A nanobody against a Microbacterium NIPSNAP protein

The starting design is a 118-residue nanobody (VHH) directed at a NIPSNAP family protein from an unclassified Microbacterium. All structures and effects described here are computed, not measured.

Target sequence, possibly a single domain: MITCVVTYTVDPVRIEAFEEFAQAWMELVSRHGGIHHGYFLPSEGKSDEALALFTFPSFADYETYRERFGIDPEFIAADRIRDDSGCVIRYERTFMRPLLPDTAL

Starting nanobody, numbered sequentially along the chain: QVQLQESGGGLVQAGGSLRLSCAASGTPLSLRTNGWYRQAPGKERELVAGISPGGFTSYADSVKSRFTISRDNAKNTVYLQMNSLKPEDTAVYYCAAKDYGDPKWAYWGQGTQVTVSS

This is the structural model for those sequences.
């Protein structure tokens, strides 16, 4: 199993658009072979950092999910929420081996 | 330097067929997501068909079952087979490619005109 950790720098005045983007992407990951552990939004501390975590059975399954980017209509629609609003300033992606509790999230 | 060159456009009667070609130089298309866009006068540019590095294909609803995208890795060329052409398919057709990690379509051809007469 492989977990994708995405760290976002978000525009705080556009957080509602980021939430819409996040809702769409949680559904896309779940429909395309992943388990989404959720988005974690600013509360106390930095106002512009967000985190997402989701897990695939393998890098091969992750790559199958990635094949749809830019050409699948649902993925394009989700990207437009981000791109039209400018809610994401930048992001970084890191892949990690998960160690999760049996009843986690 | 990456270049995309479309060919195969022209004038065709409704119900006819055309095959568009997009030959690339300077990069392997097989490592990128490739797409065909079209733009009719006064309309927004739209993605017509796409093919991923692993061979996943996607189509706009308006062309589904009539158009087929394919790639020949040995020739570094992407094709769009257009069957059962309609007057509403009249547009400039653009070949495009994007990097795996880039949200933007980084490379574009000059376009080729397709005109479907009634």

The nanobody sits over a target helix and the loop that follows it. Its T33, L47, F56, S58 and W105 gather around target I71. In CDR2, S52 and the G54 backbone hydrogen-bond to target E67, F56 lies against E67 and R68, and S58 bonds to the I71 backbone. In CDR3, Y100 engages target E63 and R66. Each step mutates the incumbent, the best nanobody so far.

1. G54R+F56D is predicted to weaken binding greatly. The variant has no reliable placement on the target. In the incumbent, the G54 backbone bonds to target E67, and the F56 ring covers E67, R68 and I71. Arginine may crowd this part of CDR2, while aspartate replaces a nonpolar surface with a negative charge near E67. Either could be responsible.

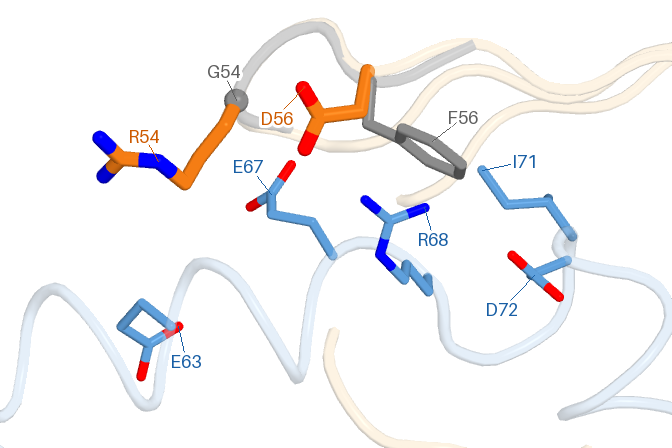
G54R+F56D laid onto the earlier pose, with old side chains in gray, new ones in orange and target residues, including E67, R68 and I71, in blue. Each close-up shows one of several predicted models, with close polar atoms joined by dashes; a bond that most other predictions lack is treated as absent in the text.

2. The computed effect of S52E+S58N on binding is strongly detrimental. Both CDR2 serines give up their hydrogen-bonding hydroxyls, and the complex can no longer be modelled with confidence. Glutamate at 52 would face the like charge of target E67, and asparagine at 58 may be too long to reproduce the bond to the I71 backbone.

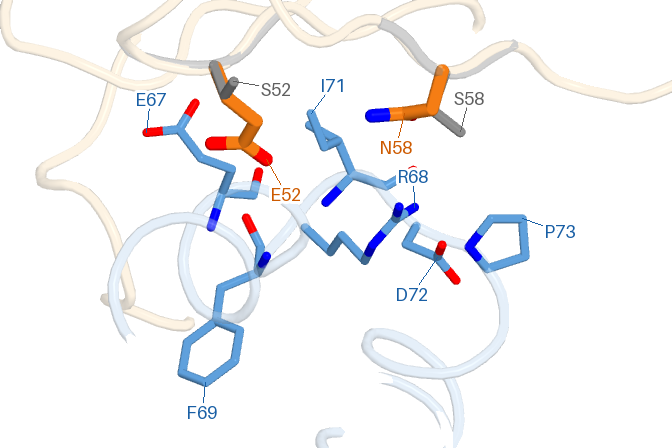
S52E+S58N laid onto the earlier pose, near target E67, I71 and D72.

3. Predicted engagement of the target by the I51L+G101V variant persists about unchanged. Residue 51 only grazes target I71, as before. In CDR3, V101 makes a backbone hydrogen bond to target R66, which glycine merely brushed. Elsewhere, nanobody L47, K98 and P103 gain contacts, while Y100 loses its packing against E63 and W105 against I71. Gains and losses appear to cancel, and the incumbent stays.

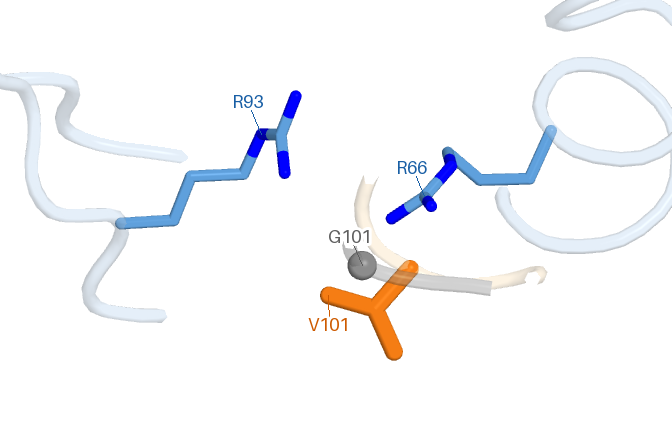
G101V with target R66 and R93.

4. Our calculations indicate that S52V+P53F strongly disfavors complex formation. No dependable binding geometry emerges. Valine cannot make the hydrogen bond from S52 to target E67, and its branched side chain needs more room. Phenylalanine adds bulk where P53 only skimmed E67 and removes proline's restraint on the CDR2 backbone. The two effects cannot be separated.

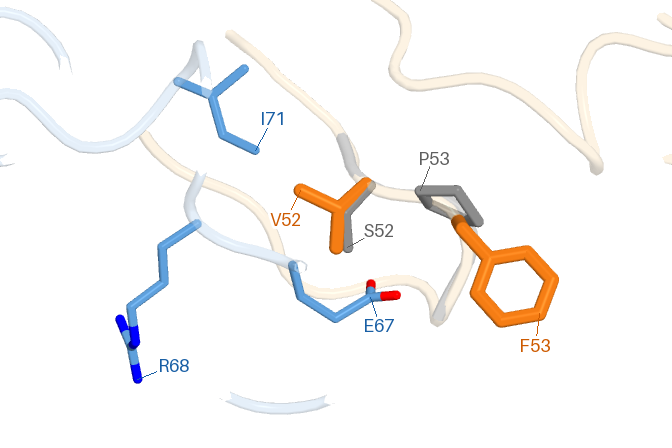
S52V+P53F laid onto the earlier pose, beside target E67, R68 and I71.

5. G50K+F56Y is predicted to reduce binding sharply. The nanobody's position on the target becomes uncertain. G50 lies at the edge of contact with target I71, so lysine would introduce a long, charged side chain beside a nonpolar cluster. Tyrosine keeps the ring that meets E67, R68 and I71 and adds only a hydroxyl, making G50K the likelier culprit.

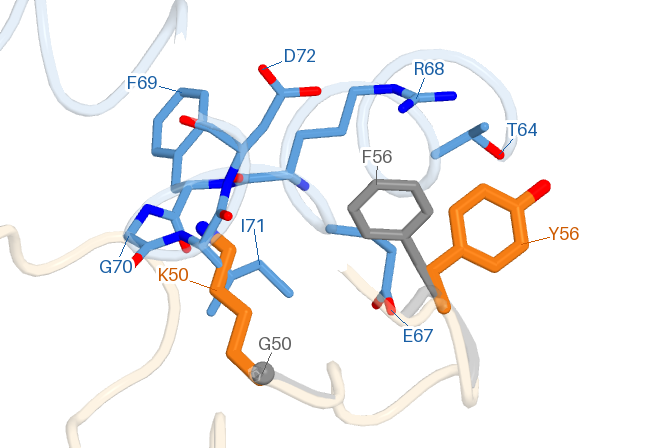
G50K+F56Y laid onto the earlier pose, near target E67, R68, I71 and D72.

6. The modelled effect of I51N+S58I is severely detrimental. Here too, no convincing complex forms. Isoleucine at 58 cannot supply the serine's hydrogen bond to the backbone of target I71. I51 has little direct contact with the target, but a polar asparagine there might unsettle the base of CDR2.

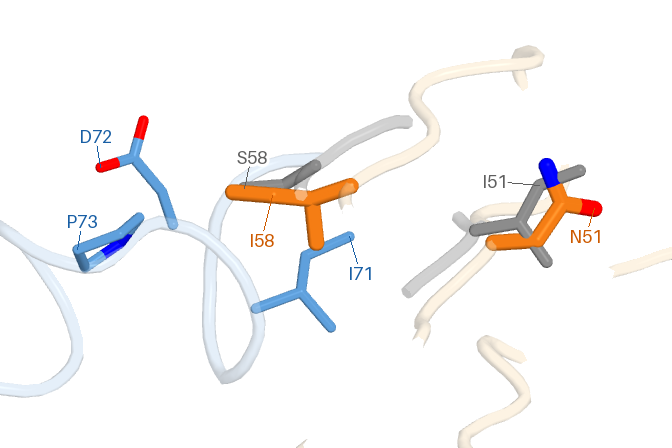
I51N+S58I with target I71, D72 and P73.

7. Predicted engagement by the F56Y+W105F variant intensifies. Y56 retains the ring contacts with target E67, R68 and I71, and now also touches and hydrogen-bonds to D72. In CDR3, F105 rests against I71 as the tryptophan did. The new bond is a plausible source of the gain, although the smaller ring at 105 may contribute. The result also points to G50K as the problem in step 5. This variant becomes the incumbent.

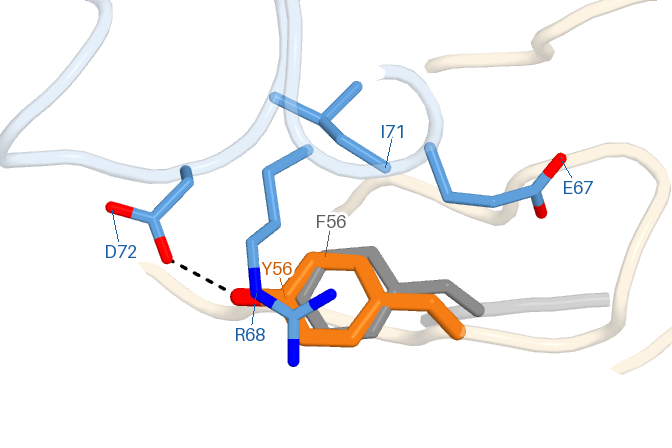
F56Y with target E67, R68, I71 and D72.

8. By our calculations, Y56G+G101S heavily disfavors the complex. The variant finds no trustworthy orientation. Glycine at 56 removes both the ring spanning target E67, R68 and I71 and the hydroxyl that reaches D72. G101 has only a glancing contact with R66, so the missing tyrosine is the more obvious explanation, though serine could also alter CDR3.

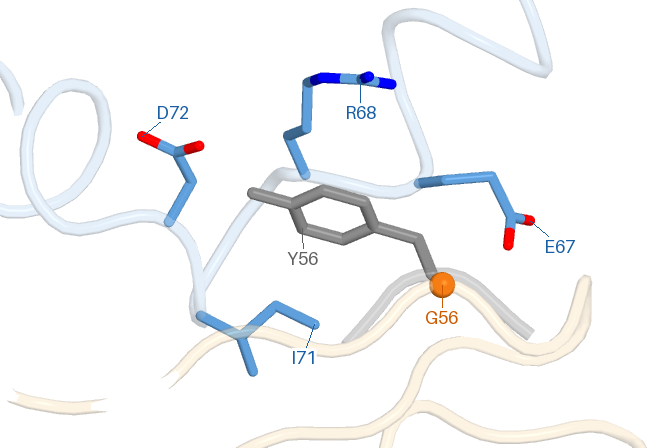
Y56G laid onto the earlier pose, facing target E67, R68, I71 and D72.

9. I51M+Y100Q is predicted to leave binding about unchanged. M51 remains marginal to target I71. Q100 trades the tyrosine's packing and hydrogen bond with target E63 for contact with R66 and a bond to E67, while nanobody F105 slips off I71. An aromatic ring at 100 thus seems dispensable. Neither mutation is carried forward.

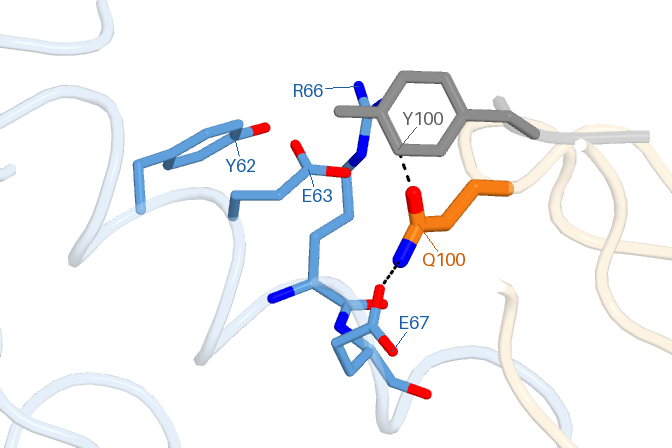
Y100Q with target Y62, E63, R66 and E67.

10. The computed effect of S52A+P103F on binding is favorable. P103 had no persistent contact, whereas F103 reaches target W25, F69, D79, R82, Y91 and R93, a patch drawn from helices, a loop and a strand. Its three aromatic residues are natural partners for a phenyl ring. A52 stays against E67 without the serine's hydrogen bond, and the G55 and Y56 backbones now bond to that glutamate. Nanobody K98 also gains a bond to the F69 backbone. The new patch probably matters, but the mutations are not tested apart. Both enter the incumbent.

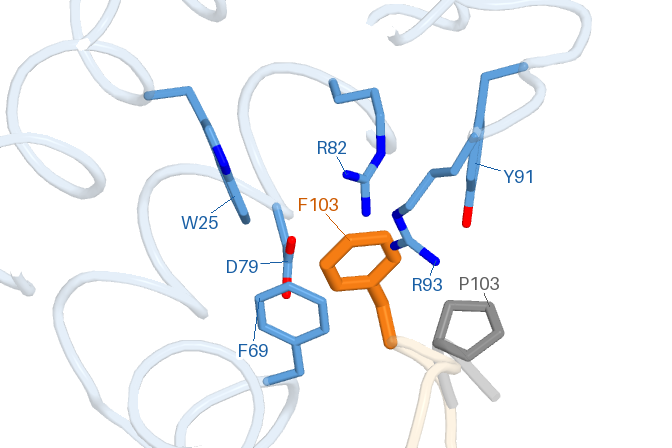
P103F among target W25, F69, D79, R82, Y91 and R93.

11. Modelled engagement by the Y56W+Y100Q variant wanes. W56 still meets target R68, I71 and D72, but loses the hydrogen bond to D72 and its hold on E67. Nanobody G55 also releases E67, and G101 and F103 lose contacts with R93 and Y91, respectively. Q100, like the tyrosine in this incumbent, touches R66 and E67 and bonds to E63. Since Y100Q was part of a neutral pair in step 9, the bulkier ring at 56 is the stronger suspect.

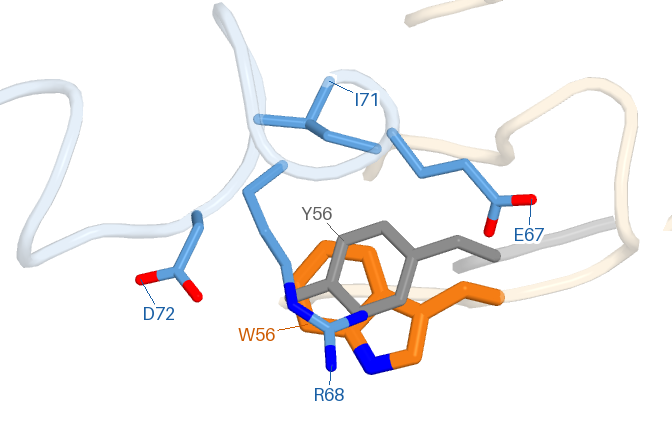
Y56W with target E67, R68, I71 and D72.

12. Our calculations indicate that P53H+K98H disfavors complex formation. K98 lay along target F69 and bonded to its backbone, but the shorter histidine only skirts F69 and G70. H53 makes no firm contact, while the nearby G55 and Y56 backbones lose their bonds to E67. Lysine's reach and proline's rigidity may both be useful.

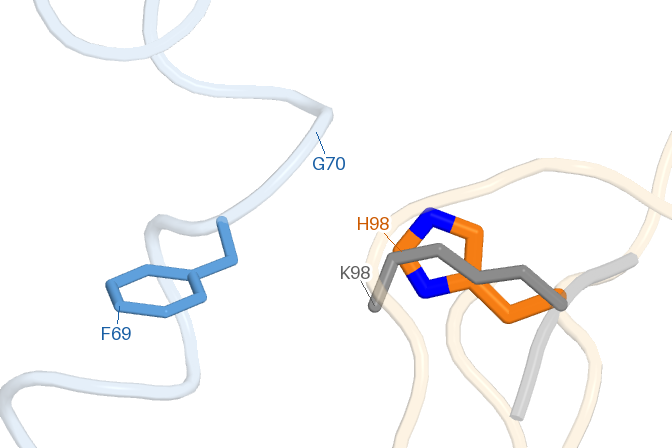
K98H beside target F69 and G70.

13. G101S+D102N is predicted to weaken binding markedly. The backbone bond from nanobody residue 101 to target R93 disappears, as does the faint contact of 102 with F69. Their neighbors suffer too, with Y100 no longer resting on R66 and F103 drawing away from W25 and D79. These modest substitutions appear to reshape CDR3, although which one does so is unresolved.

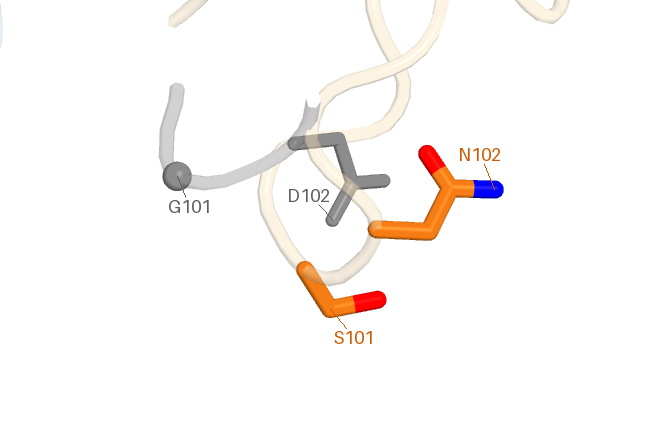
G101S+D102N, with the earlier nanobody laid onto the new pose and no target residue close enough to draw.

14. The predicted effect of A52S+Y56I is strongly detrimental. The variant cannot be placed with any assurance. Serine at 52 served in earlier incumbents, so suspicion falls on isoleucine at 56. It is nonpolar, but offers neither a flat face for target E67, R68 and I71 nor a hydroxyl for D72.

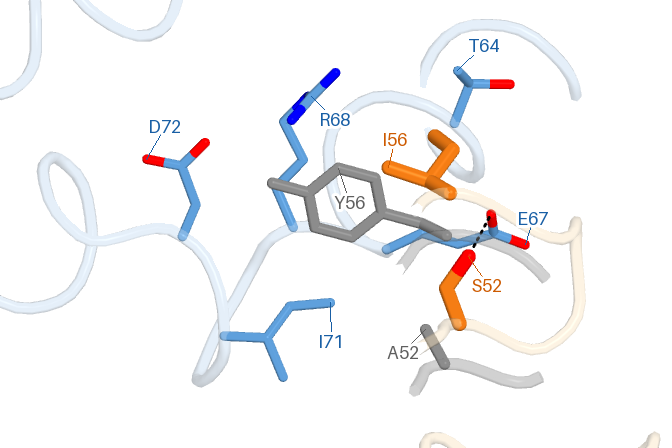
A52S+Y56I with target E67, R68, I71 and D72.

15. Computed engagement by the A52T+Y100K variant wanes steeply. T52 touches target R68 as well as E67, but the G54, G55 and Y56 backbones all lose their bonds to E67. New contacts from nanobody T33 and P53 do not compensate. K100 retains none of the tyrosine's contacts with E63, R66 and E67, despite a charge complementary to the glutamates. Branching at 52 may displace CDR2, as valine may have done in step 4.

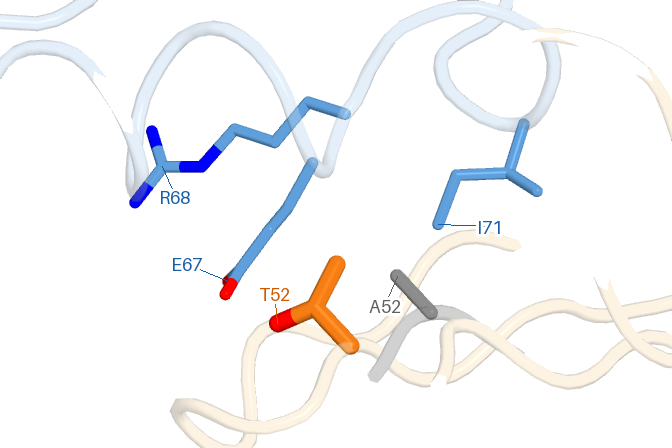
A52T with target E67, R68 and I71.

16. Our calculations indicate that T57I+Y100P strongly favors complex formation. The contacts do not explain the gain. Residue 57 in CDR2 has no lasting target contact before or after, and P100 gives up the tyrosine's hydrogen bonds to lie lightly near R66 and F69. Nanobody S58 regains packing against I71, while F103 loses D79. Proline may stiffen CDR3 in a suitable shape, or isoleucine may steady the adjacent strand. The pair joins the incumbent.

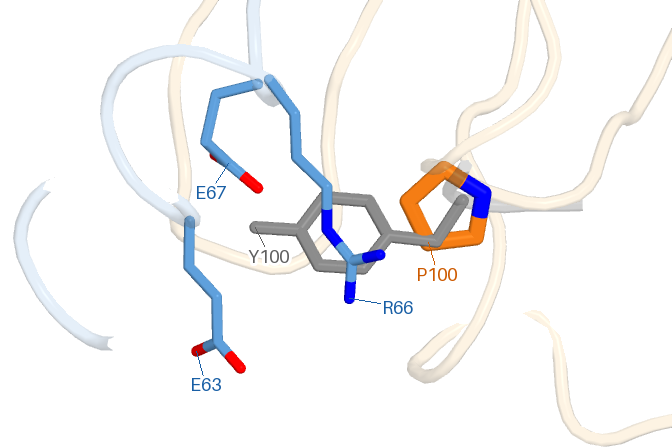
Y100P near target E63, R66 and E67.

17. T33L+G55Y is predicted to weaken binding severely. No credible arrangement of the two proteins remains. T33 in CDR1 already meets target I71, and leucine may overfill that space. Tyrosine at 55 may distort the glycine-rich stretch whose backbone holds E67. The incumbent stands.

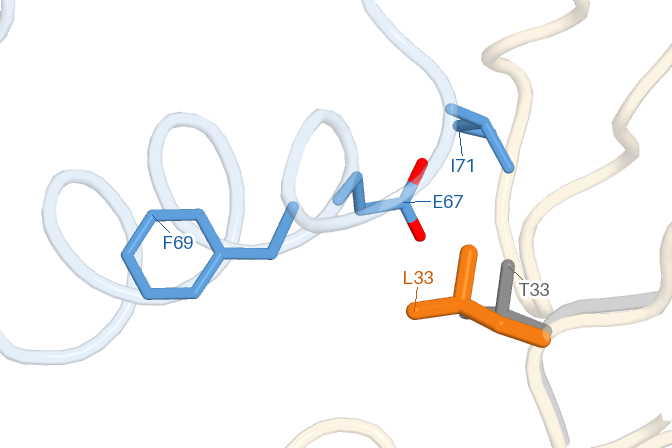
T33L with target E67, F69 and I71.

The best design overall comes from step 16 and carries S52A+F56Y+T57I+Y100P+P103F+W105F. It is predicted to bind far better than the starting nanobody, with a confidently modelled interface.

Final sequence: QVQLQESGGGLVQAGGSLRLSCAASGTPLSLRTNGWYRQAPGKERELVAGIAPGGYISYADSVKSRFTISRDNAKNTVYLQMNSLKPEDTAVYYCAAKDPGDFKFAYWGQGTQVTVSS

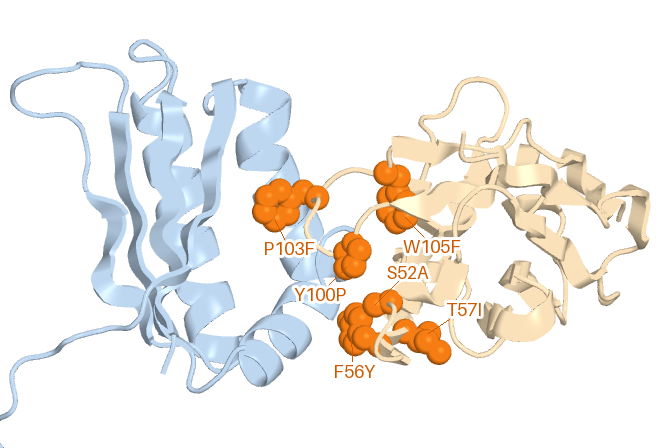
The final complex, with the target in pale blue, the nanobody in pale orange and side chains that differ from the start as orange spheres.

The predictions favor a binder that holds three features of this target. The first is I71, surrounded by nanobody T33, L47, Y56, S58 and F105, with the S58 hydroxyl bonded to its backbone. The second is E67, held by the backbones of G54, G55 and Y56 beside a small residue at 52. Tyrosine links these two sites and adds a hydrogen bond to D72. The third is the patch formed by W25, F69, R82 and Y91, which suits an aromatic ring at 103. Around it, K98 bonds to the F69 backbone, the G101 backbone bonds to R93 and K104 lies against D83. Position 100 needs no extensive contact, and proline there is favored together with isoleucine at 57.

The predictions argue against bulk at 33, 50 and 53 to 55, branched or acidic side chains at 52, and nonaromatic residues or tryptophan at 56. They also discourage replacing S58 or K98, or placing serine at 101. Because every mutation is made as one of a pair, these position-by-position preferences remain inferences.